Sequence changes in a nanobody directed at a response regulator transcription factor

Target, a response regulator transcription factor from Pseudomonadota (the sequence may be one domain of it): MLRILLVEDEPDIAFVASVALEDAGYHVTLASDGKEGLEMALQDQPELVLTDFMMPRLTGLEMIARLRDAGFHNPVVLATSVPEVSLPPLRPHYDAYLAKPYSIAQLLCTVGAFHVPPDVRSP

Starting nanobody, the first reference: QVQLQESGGGLVQAGGSLRLSCAASGTISPDSPSGWYRQAPGKEREFVAAINSDGSTGYADSVKGRFTISRDNAKNTVYLQMNSLKPEDTAVYYCAVLEKPSWRGSSKTYWGQGTQVTVSS

Folding the sequences together gives this model.
Amino acid sequence: MLRILLVEDEPDIAFVASVALEDAGYHVTLASDGKEGLEMALQDQPELVLTDFMMPRLTGLEMIARLRDAGFHNPVVLATSVPEVSLPPLRPHYDAYLAKPYSIAQLLCTVGAFHVPPDVRSP
Amino acid sequence: QVQLQESGGGLVQAGGSLRLSCAASGTISPDSPSGWYRQAPGKEREFVAAINSDGSTGYADSVKGRFTISRDNAKNTVYLQMNSLKPEDTAVYYCAVLEKPSWRGSSKTYWGQGTQVTVSS
């Protein structure tokens, strides 16, 4: 069962995404902002991180940059209403972009693209 | 273990109002969001409204402006005020809590047993 960290501060989005992912058979953990998300991802090493961009304390892109600098290499999906062309000009460190608003089908399709067997040699 | 008990459902005429209550027993993390889903016969379960511990709220588009979610932390109870009810609001309404775990657990959604709301045309 794949473990997903959901980093989301809006309650409607957190609820809808968590319920949809649980119904699809994923194990979901919720973080309410980028700082909590960073700490939980480094500590628990989820198989996928799904994060918003605009969050208190630490933005999703800042969180991703810190994760990559710390050696976290599992997939990260950035979900945001900000158009991808409008994101900061530095090379993005995320593996997929999910435009808000998204349907449950779009969410599951995007997350499901990373549904590969775990690499047993990962550190 | 969290247990959720809904009340306040019933039969109402279109244009009327109902207030649903969801009382929680047991220990809930103070950061856990609470919410409401509904399911009409032959349809999939549909998100209605959610509220965070800080009081911020979110609503499905179909209910914005008509429904209001609120909470009473002293009573450990979440409310859904439903105004301007329409026949398409007819459904079983479920209370839900998305319990955030300690550092090492997963979040878990707890569901009530549901309360029937019927809006006659």

Every structure and binding outcome described here was predicted by computer from modelled interfaces; none has been measured. Residues are numbered sequentially along each chain.

1. The first round combined A50M in CDR2 with S107I in CDR3. In the reference, the binder's Ala50 packed against the target's Pro11 and Phe15. Its Ser107 paired backbone to backbone with the target's Val28, and its side chain hydrogen-bonded to the backbone of Leu30. The double variant was far less likely to bind, by the model, so the starting sequence remained the reference. Neither new side chain could be placed dependably, which leaves the contacts silent on the cause. One inference is that Met50, much larger than Ala, was too big for its place against the helix, but the round did not separate the two changes.

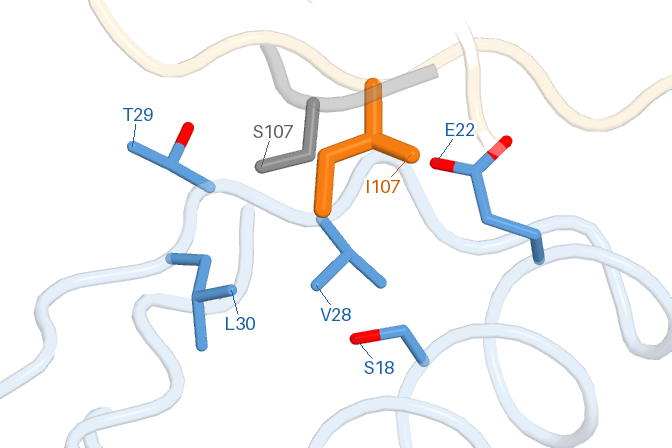
Close-up of S107I, with the old side chain in gray, the new one in orange and the target's Ser18, Glu22, Val28, Thr29 and Leu30 in blue. Throughout, dashed lines are the polar contacts of just the one model drawn; a bond that most other predictions lack is treated as absent in the text.

2. Three changes were made together: P33I in CDR1, and K100R and S107V in CDR3. Pro33 had packed on the target's Phe15 and Leu30. Lys100 had lain against Leu30, hydrogen-bonded to Ser32 and formed a salt bridge with Glu36, while Ser107 made the hydrogen bonds described in round 1. This variant outperformed the reference in silico, and all three changes were carried forward. Ile33 kept Phe15 but not Leu30, Arg100 kept the salt bridge, and Val107 kept the backbone pairing while packing on Val28. Some contacts elsewhere were lost, including the hydrogen bond from the binder's Asn52 to the backbone of Asp9. A compact nonpolar side chain at 107 probably suited Val28, though the gain belongs to the set.

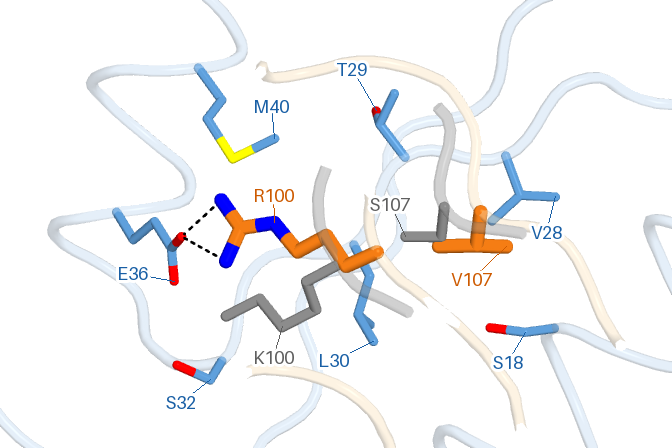
Close-up of K100R and S107V, with the target's Ser18, Val28, Thr29, Leu30, Ser32, Glu36 and Met40.

3. Round 3 tested G58K in CDR2 with R104E and G105S in CDR3. Gly58 had made only slight contact with the target's Pro11 and Asp12, and Gly105 was similarly light against Val28 and Thr29. Arg104 had packed on Met40. By the model, the variant was far less likely to bind than the reference, which was kept. No reliable arrangement emerged for the three new residues. R104E reversed a charge close to the target's acidic Asp44, so repulsion is a plausible contributor, but the other two changes cannot be excluded.

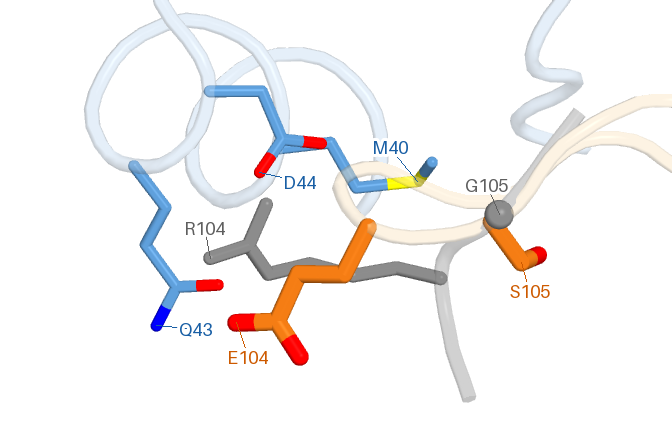
Close-up of R104E and G105S, laid onto the earlier design's pose, with the target's Met40, Gln43 and Asp44.

4. The next set was G35A in CDR1 with R100S and T109S in CDR3. Gly35 had grazed the target's Phe15, Arg100 had held the salt bridge with Glu36, and Thr109 had hydrogen-bonded to Glu22 through both its backbone and its side chain. The result underperformed the reference in silico, and none of the changes was kept. Ala35 now packed on Phe15, but Ser100 made only slight contact with Leu30, and Ser109 retained just the side-chain hydrogen bond. The binder's Phe47 and Ala50 also lost their packing on Phe15, although Ile33 and Ser106 gained contacts. The uncharged Ser100 could not replace the salt bridge, which may explain part of the decline.

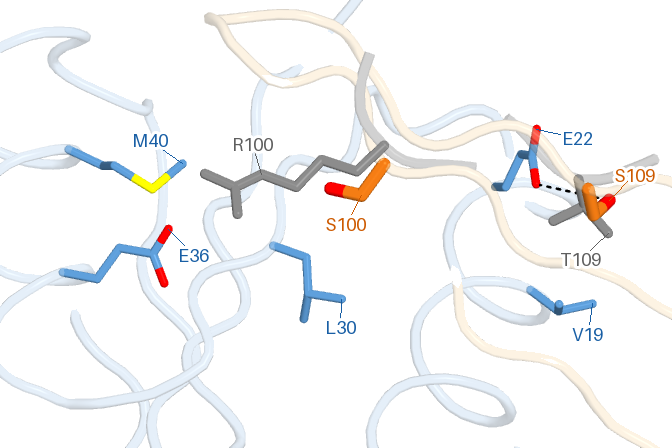
Close-up of T109S and R100S, with the target's Val19, Glu22, Leu30, Glu36 and Met40.

5. Two aromatic residues were introduced by G35F in CDR1 and A50F in CDR2, alongside S56T in CDR2. Before the changes, Gly35 lightly met the target's Phe15, Ala50 packed on that same residue, and Ser56 brushed Pro11. Predicted binding was far less likely than for the reference, which stood. Phe35 packed on Pro11, Asp12 and Phe15, and Phe50 on Pro11, while Thr56 had no lasting contact. In exchange, the binder's Ile33 and Phe47 lost their packing on Phe15, and Phe47 also left Val16. The likely reason is bulk: two large rings appear to have displaced side chains that already covered the helix.

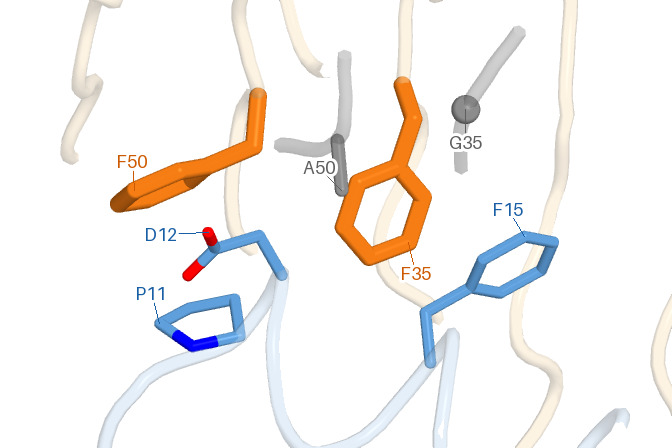
Close-up of G35F and A50F, with the target's Pro11, Asp12 and Phe15.

6. Round 6 altered CDR3 alone, with G105K and V107G. Gly105 had touched the target's Val28 and Thr29 lightly; Val107 had paired with the backbone of Val28 and packed on its side chain. In silico, this pair of changes underperformed the reference by a wide margin and was dropped. The model did not settle on a trustworthy position for either residue. Gly107 has no side chain with which to cover Val28, a probable weakness, although the long, charged Lys105 may also have contributed.

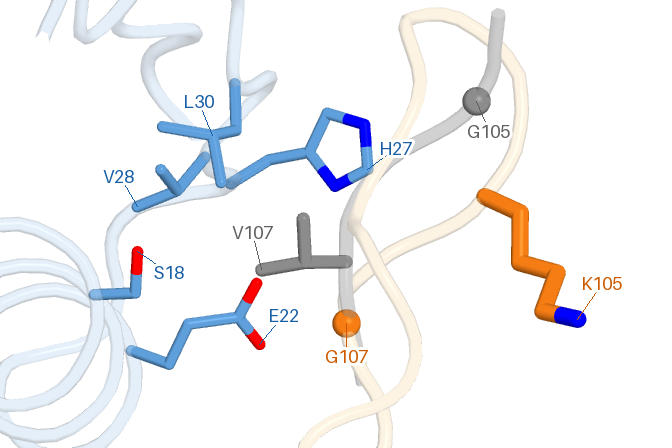
Close-up of V107G and G105K, with the target's Ser18, Glu22, His27, Val28 and Leu30.

7. Here N52Y in CDR2 was joined by R100I and T109I in CDR3. Asn52 had packed on the target's Pro11, Arg100 had formed the salt bridge with Glu36, and Thr109 had made its two kinds of hydrogen bond to Glu22. The reference was retained, since the variant was far less likely to bind, by the model. The new contacts could not be read with any confidence. Ile has neither the charge of Arg nor the hydroxyl of Thr, so polar links to Glu36 and Glu22 would be expected to suffer, but the effect of N52Y was not isolated.

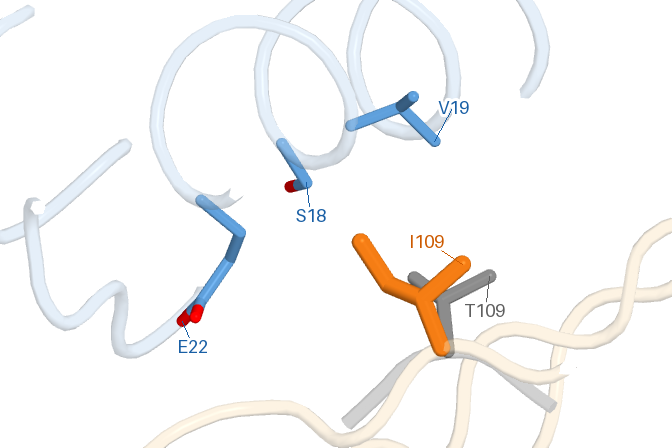
Close-up of T109I, with the target's Ser18, Val19 and Glu22.

8. The changes were Y59H in CDR2 and G105Q in CDR3. Tyr59 had met the target's Asp12 only lightly, and Gly105 had done the same with Val28 and Thr29. The variant performed about as well as the reference in silico, and the reference was left unchanged. His59 and Gln105 reproduced the same light contacts, while the binder's Trp103 additionally packed on Glu39 and Met40. Because both altered positions sat lightly on the target, their side chains may have mattered little in this setting.

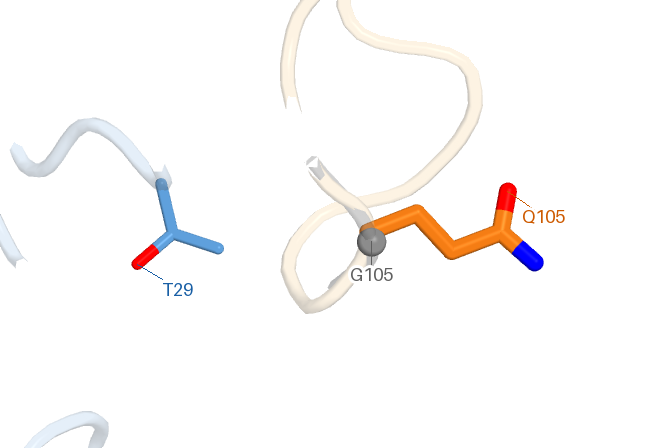
Close-up of G105Q, with the target's Thr29.

9. I33L in CDR1 was paired with R104Y in CDR3. Ile33 had packed on the target's Phe15 and Arg104 on Met40. By the model, binding was about as likely as for the reference, and neither change was adopted. Leu33 reached Pro11 as well as Phe15, and Tyr104 covered Met40 and Gln43, while the binder's Phe47 lost its packing on Phe15. Leu is nonpolar like Ile, and the large aromatic ring of Tyr can also cover Met40, which probably accounts for the near-equal result.

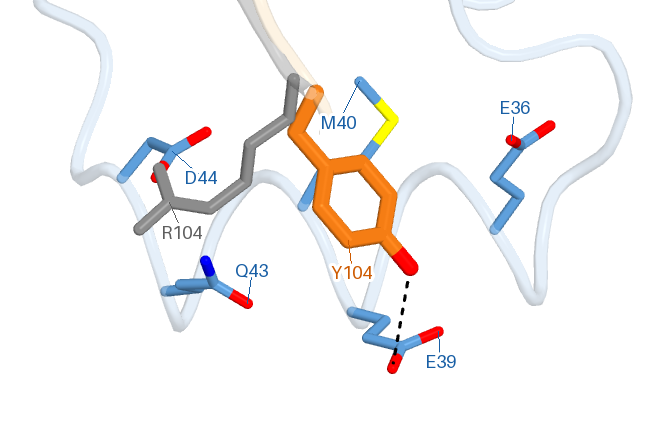
Close-up of R104Y, with the target's Glu36, Glu39, Met40, Gln43 and Asp44.

10. G58Y in CDR2 was combined with G105S and S106H in CDR3. Gly58 had skimmed the target's Pro11 and Asp12, Gly105 had lightly met Val28 and Thr29, and Ser106 had done likewise with His27, Val28 and Thr29. The model judged the variant far less likely to bind, and the reference stayed in place. It offered no firm placement for the new side chains. Replacing Gly58 with a large Tyr may have crowded the neighbouring helix, but this remains a guess because three positions changed together.

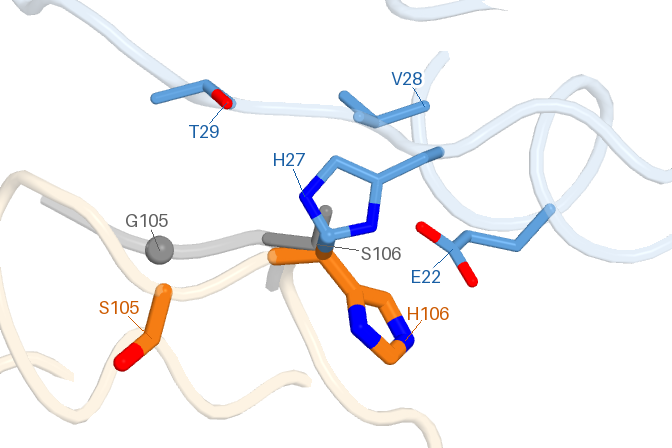
Close-up of S106H and G105S, with the target's Glu22, His27, Val28 and Thr29.

11. All three changes fell in CDR3: R100T, R104T and S106W. Arg100 had supplied the salt bridge to the target's Glu36, Arg104 had packed on Met40, and Ser106 had rested lightly on His27, Val28 and Thr29. The variant fell far short of the reference in silico and was set aside. Its contacts were too uncertain to interpret. The loss of positive charge opposite Glu36 is a reasonable partial explanation, with the bulk of Trp106 a further possibility.

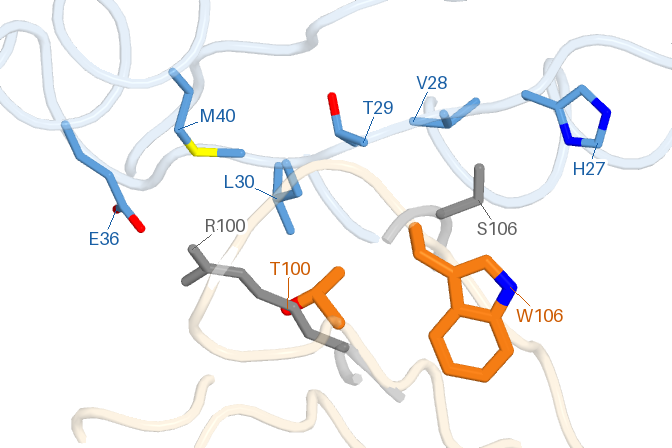
Close-up of R100T and S106W, laid onto the earlier design's pose, with the target's His27, Val28, Thr29, Leu30, Glu36 and Met40.

12. This round joined T57A in CDR2 to P101I in CDR3. Thr57 had touched the target's Pro11 only slightly, and Pro101 had no steady contact with the target. Binding was more likely than for the reference, by the model, and both changes were carried forward. Ala57 and Ile101 behaved at the interface much as their predecessors had. Elsewhere, the binder's Ile33 gained packing on Pro11, Tyr37 packed on Val19, and Gly105 paired backbone to backbone with Leu30. An indirect effect through these contacts is possible, but the altered residues themselves do not explain the improvement.

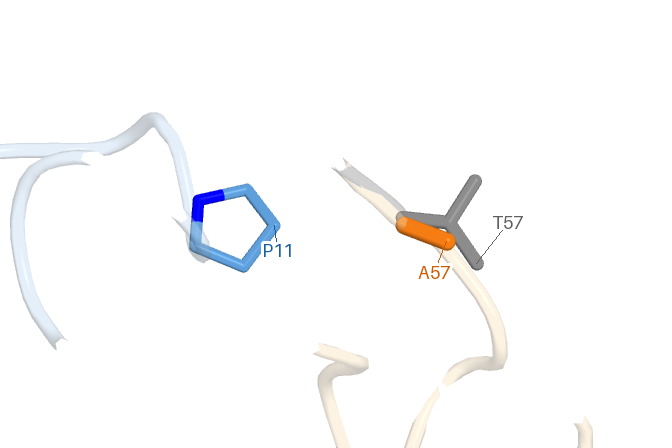
Close-up of T57A, with the target's Pro11.

13. Three positions without steady target contact were changed: S32N in CDR1, D54G in CDR2 and E99N in CDR3. The new variant outperformed the reference in silico, and all three changes were carried forward. Asn32, Gly54 and Asn99 still made no steady contact, so the interface does not show where the gain arose. D54G and E99N each removed a negative charge, which might have eased long-range repulsion from a target surface that includes Asp12, Glu22 and Asp23. That idea is tentative, and the separate effects are unknown.

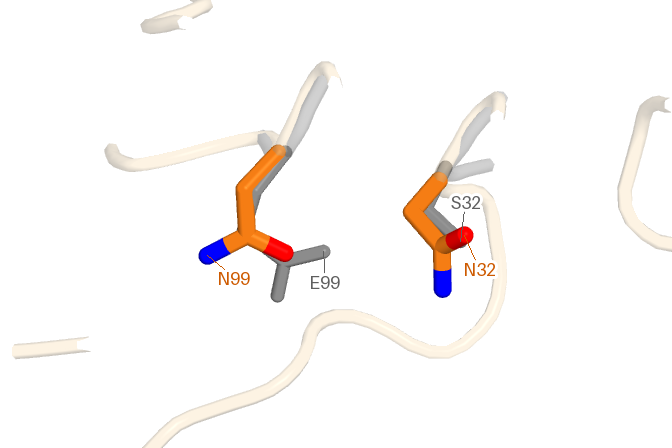
Close-up of S32N and E99N, with no target residue close enough to be drawn.

14. I33Q in CDR1, N52T in CDR2 and K108Q in CDR3 were tried next. Ile33 had packed on the target's Pro11 and Phe15, Asn52 on Pro11, and Lys108 had lightly touched Glu22. The combination was far less likely to bind, by the model, and the reference was kept. Gln33 still met Phe15 but lost Pro11, and the binder's Phe47 also came away from Phe15; Thr52 and Gln108 kept their predecessors' contacts. A polar Gln is a poorer match than Ile for this nonpolar surface, which is the likeliest reading, although the changes were not tested singly.

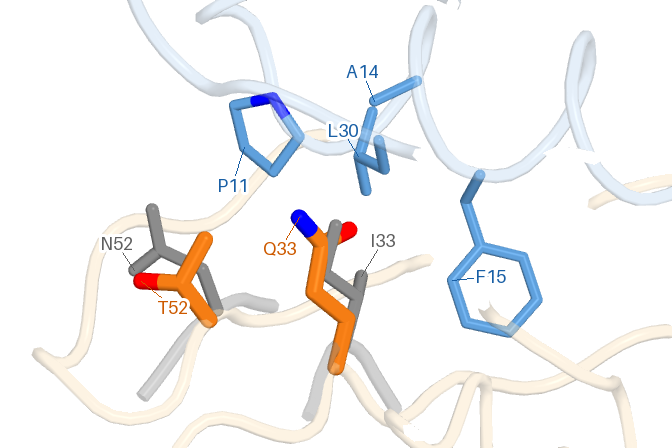
Close-up of I33Q and N52T, with the target's Pro11, Ala14, Phe15 and Leu30.

15. Round 15 brought together S34M in CDR1, G55R in CDR2 and S106R in CDR3. Ser34 had lightly touched the target's Phe15, Gly55 had made no steady contact, and Ser106 had hydrogen-bonded to His27. In silico performance was about level with the reference, and no change was adopted. Met34 remained lightly placed and Arg55 stayed free of the target, while Arg106 kept the hydrogen bond and also packed on His27. Arg is long and polar, so it could plausibly preserve the link to His27 without a clear net benefit.

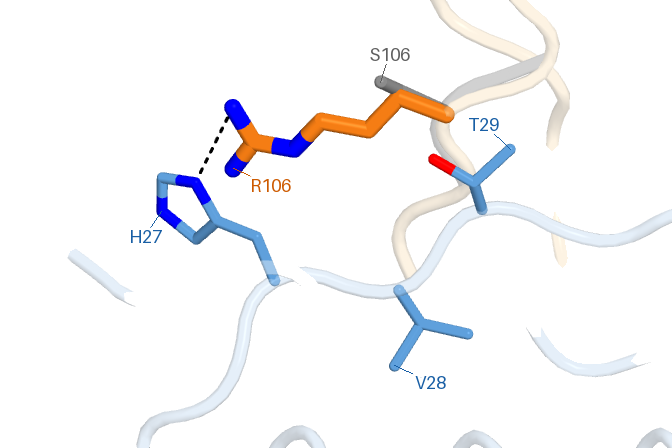
Close-up of S106R, with the target's His27, Val28 and Thr29.

16. The changes were S34E and G35A in CDR1 and L98P in CDR3. Ser34 and Gly35 had each made light contact with the target's Phe15, while Leu98 had packed on Phe15 and Ser18. This variant underperformed the reference by a large margin in silico, and the reference was retained. None of the three new residues had a dependable position. Pro is smaller and more rigid than Leu, so it was probably less able to cover Phe15, but S34E and G35A may have shared in the loss.

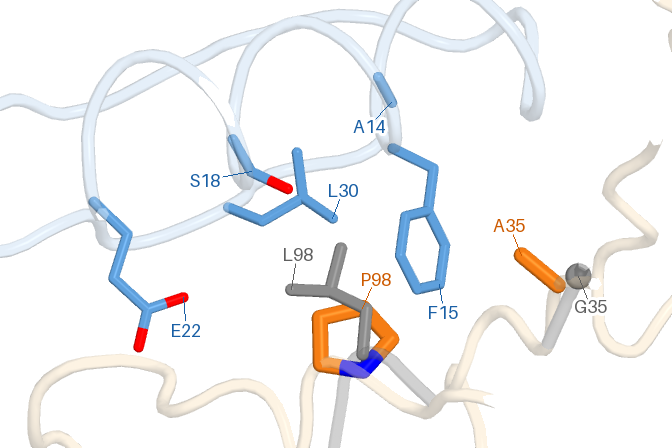
Close-up of L98P and G35A, with the target's Ala14, Phe15, Ser18, Glu22 and Leu30.

The best design overall was the variant from round 13, carrying P33I, K100R, S107V, T57A, P101I, S32N, D54G and E99N. By the model, it was far more likely to bind than the starting nanobody, and its interface was predicted with confidence: QVQLQESGGGLVQAGGSLRLSCAASGTISPDNISGWYRQAPGKEREFVAAINSGGSAGYADSVKGRFTISRDNAKNTVYLQMNSLKPEDTAVYYCAVLNRISWRGSVKTYWGQGTQVTVSS

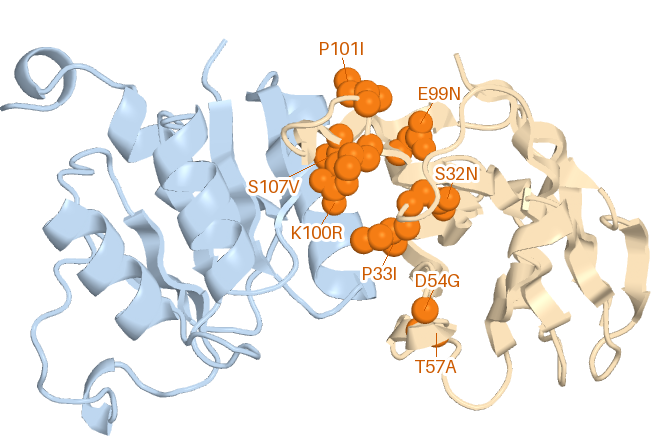
The whole final complex, with the target in pale blue, the binder in pale orange and the side chains that differ from the start as orange spheres.

Taken together, the predictions favored a binder that covers a nonpolar helical surface centred on the target's Phe15, with Pro11 and Val19 beside it. In the final model, the binder's Ile33, Tyr37, Phe47, Ala50, Ala96, Leu98 and Trp111 did this work. Position 33 favored a nonpolar side chain: Ile served well and Leu was comparable, whereas the set containing Gln fared far worse. Position 50 appeared to need a small residue, since both sets with a large one there did poorly. Leu98 is best kept, and Pro avoided. Tyr37, Phe47, Ala96 and Trp111 were never changed, so their importance rests on contacts alone.

Along the target's strand, Val107 paired with the backbone of Val28 and packed on Val28 and Leu30. Val was the favored choice there; Gly and the larger Ile both appeared in poor sets. Gly105 paired with the backbone of Leu30, yet Gln was tolerated at that position, so Gly was not shown to be essential.

Around these contacts, the target favored polar and positively charged partners. Arg45 formed a salt bridge with Asp23 but was never tested. Arg100, which hydrogen-bonded to the backbone of Leu30 in the final model, was favored over Ser, Thr and Ile, always in combined changes. Arg104 formed a salt bridge with Asp44; Tyr was an adequate substitute, while Glu and Thr occurred in much weaker sets. Thr109 was best kept for its hydrogen bonds to Glu22. At position 106, Ser and Arg were comparable, and His and Trp looked risky. Bulk at positions 35 and 58 is also best avoided, though those effects were never isolated. Finally, rounds 12 and 13 suggest that residues with little or no direct contact can still matter, for reasons the models leave open.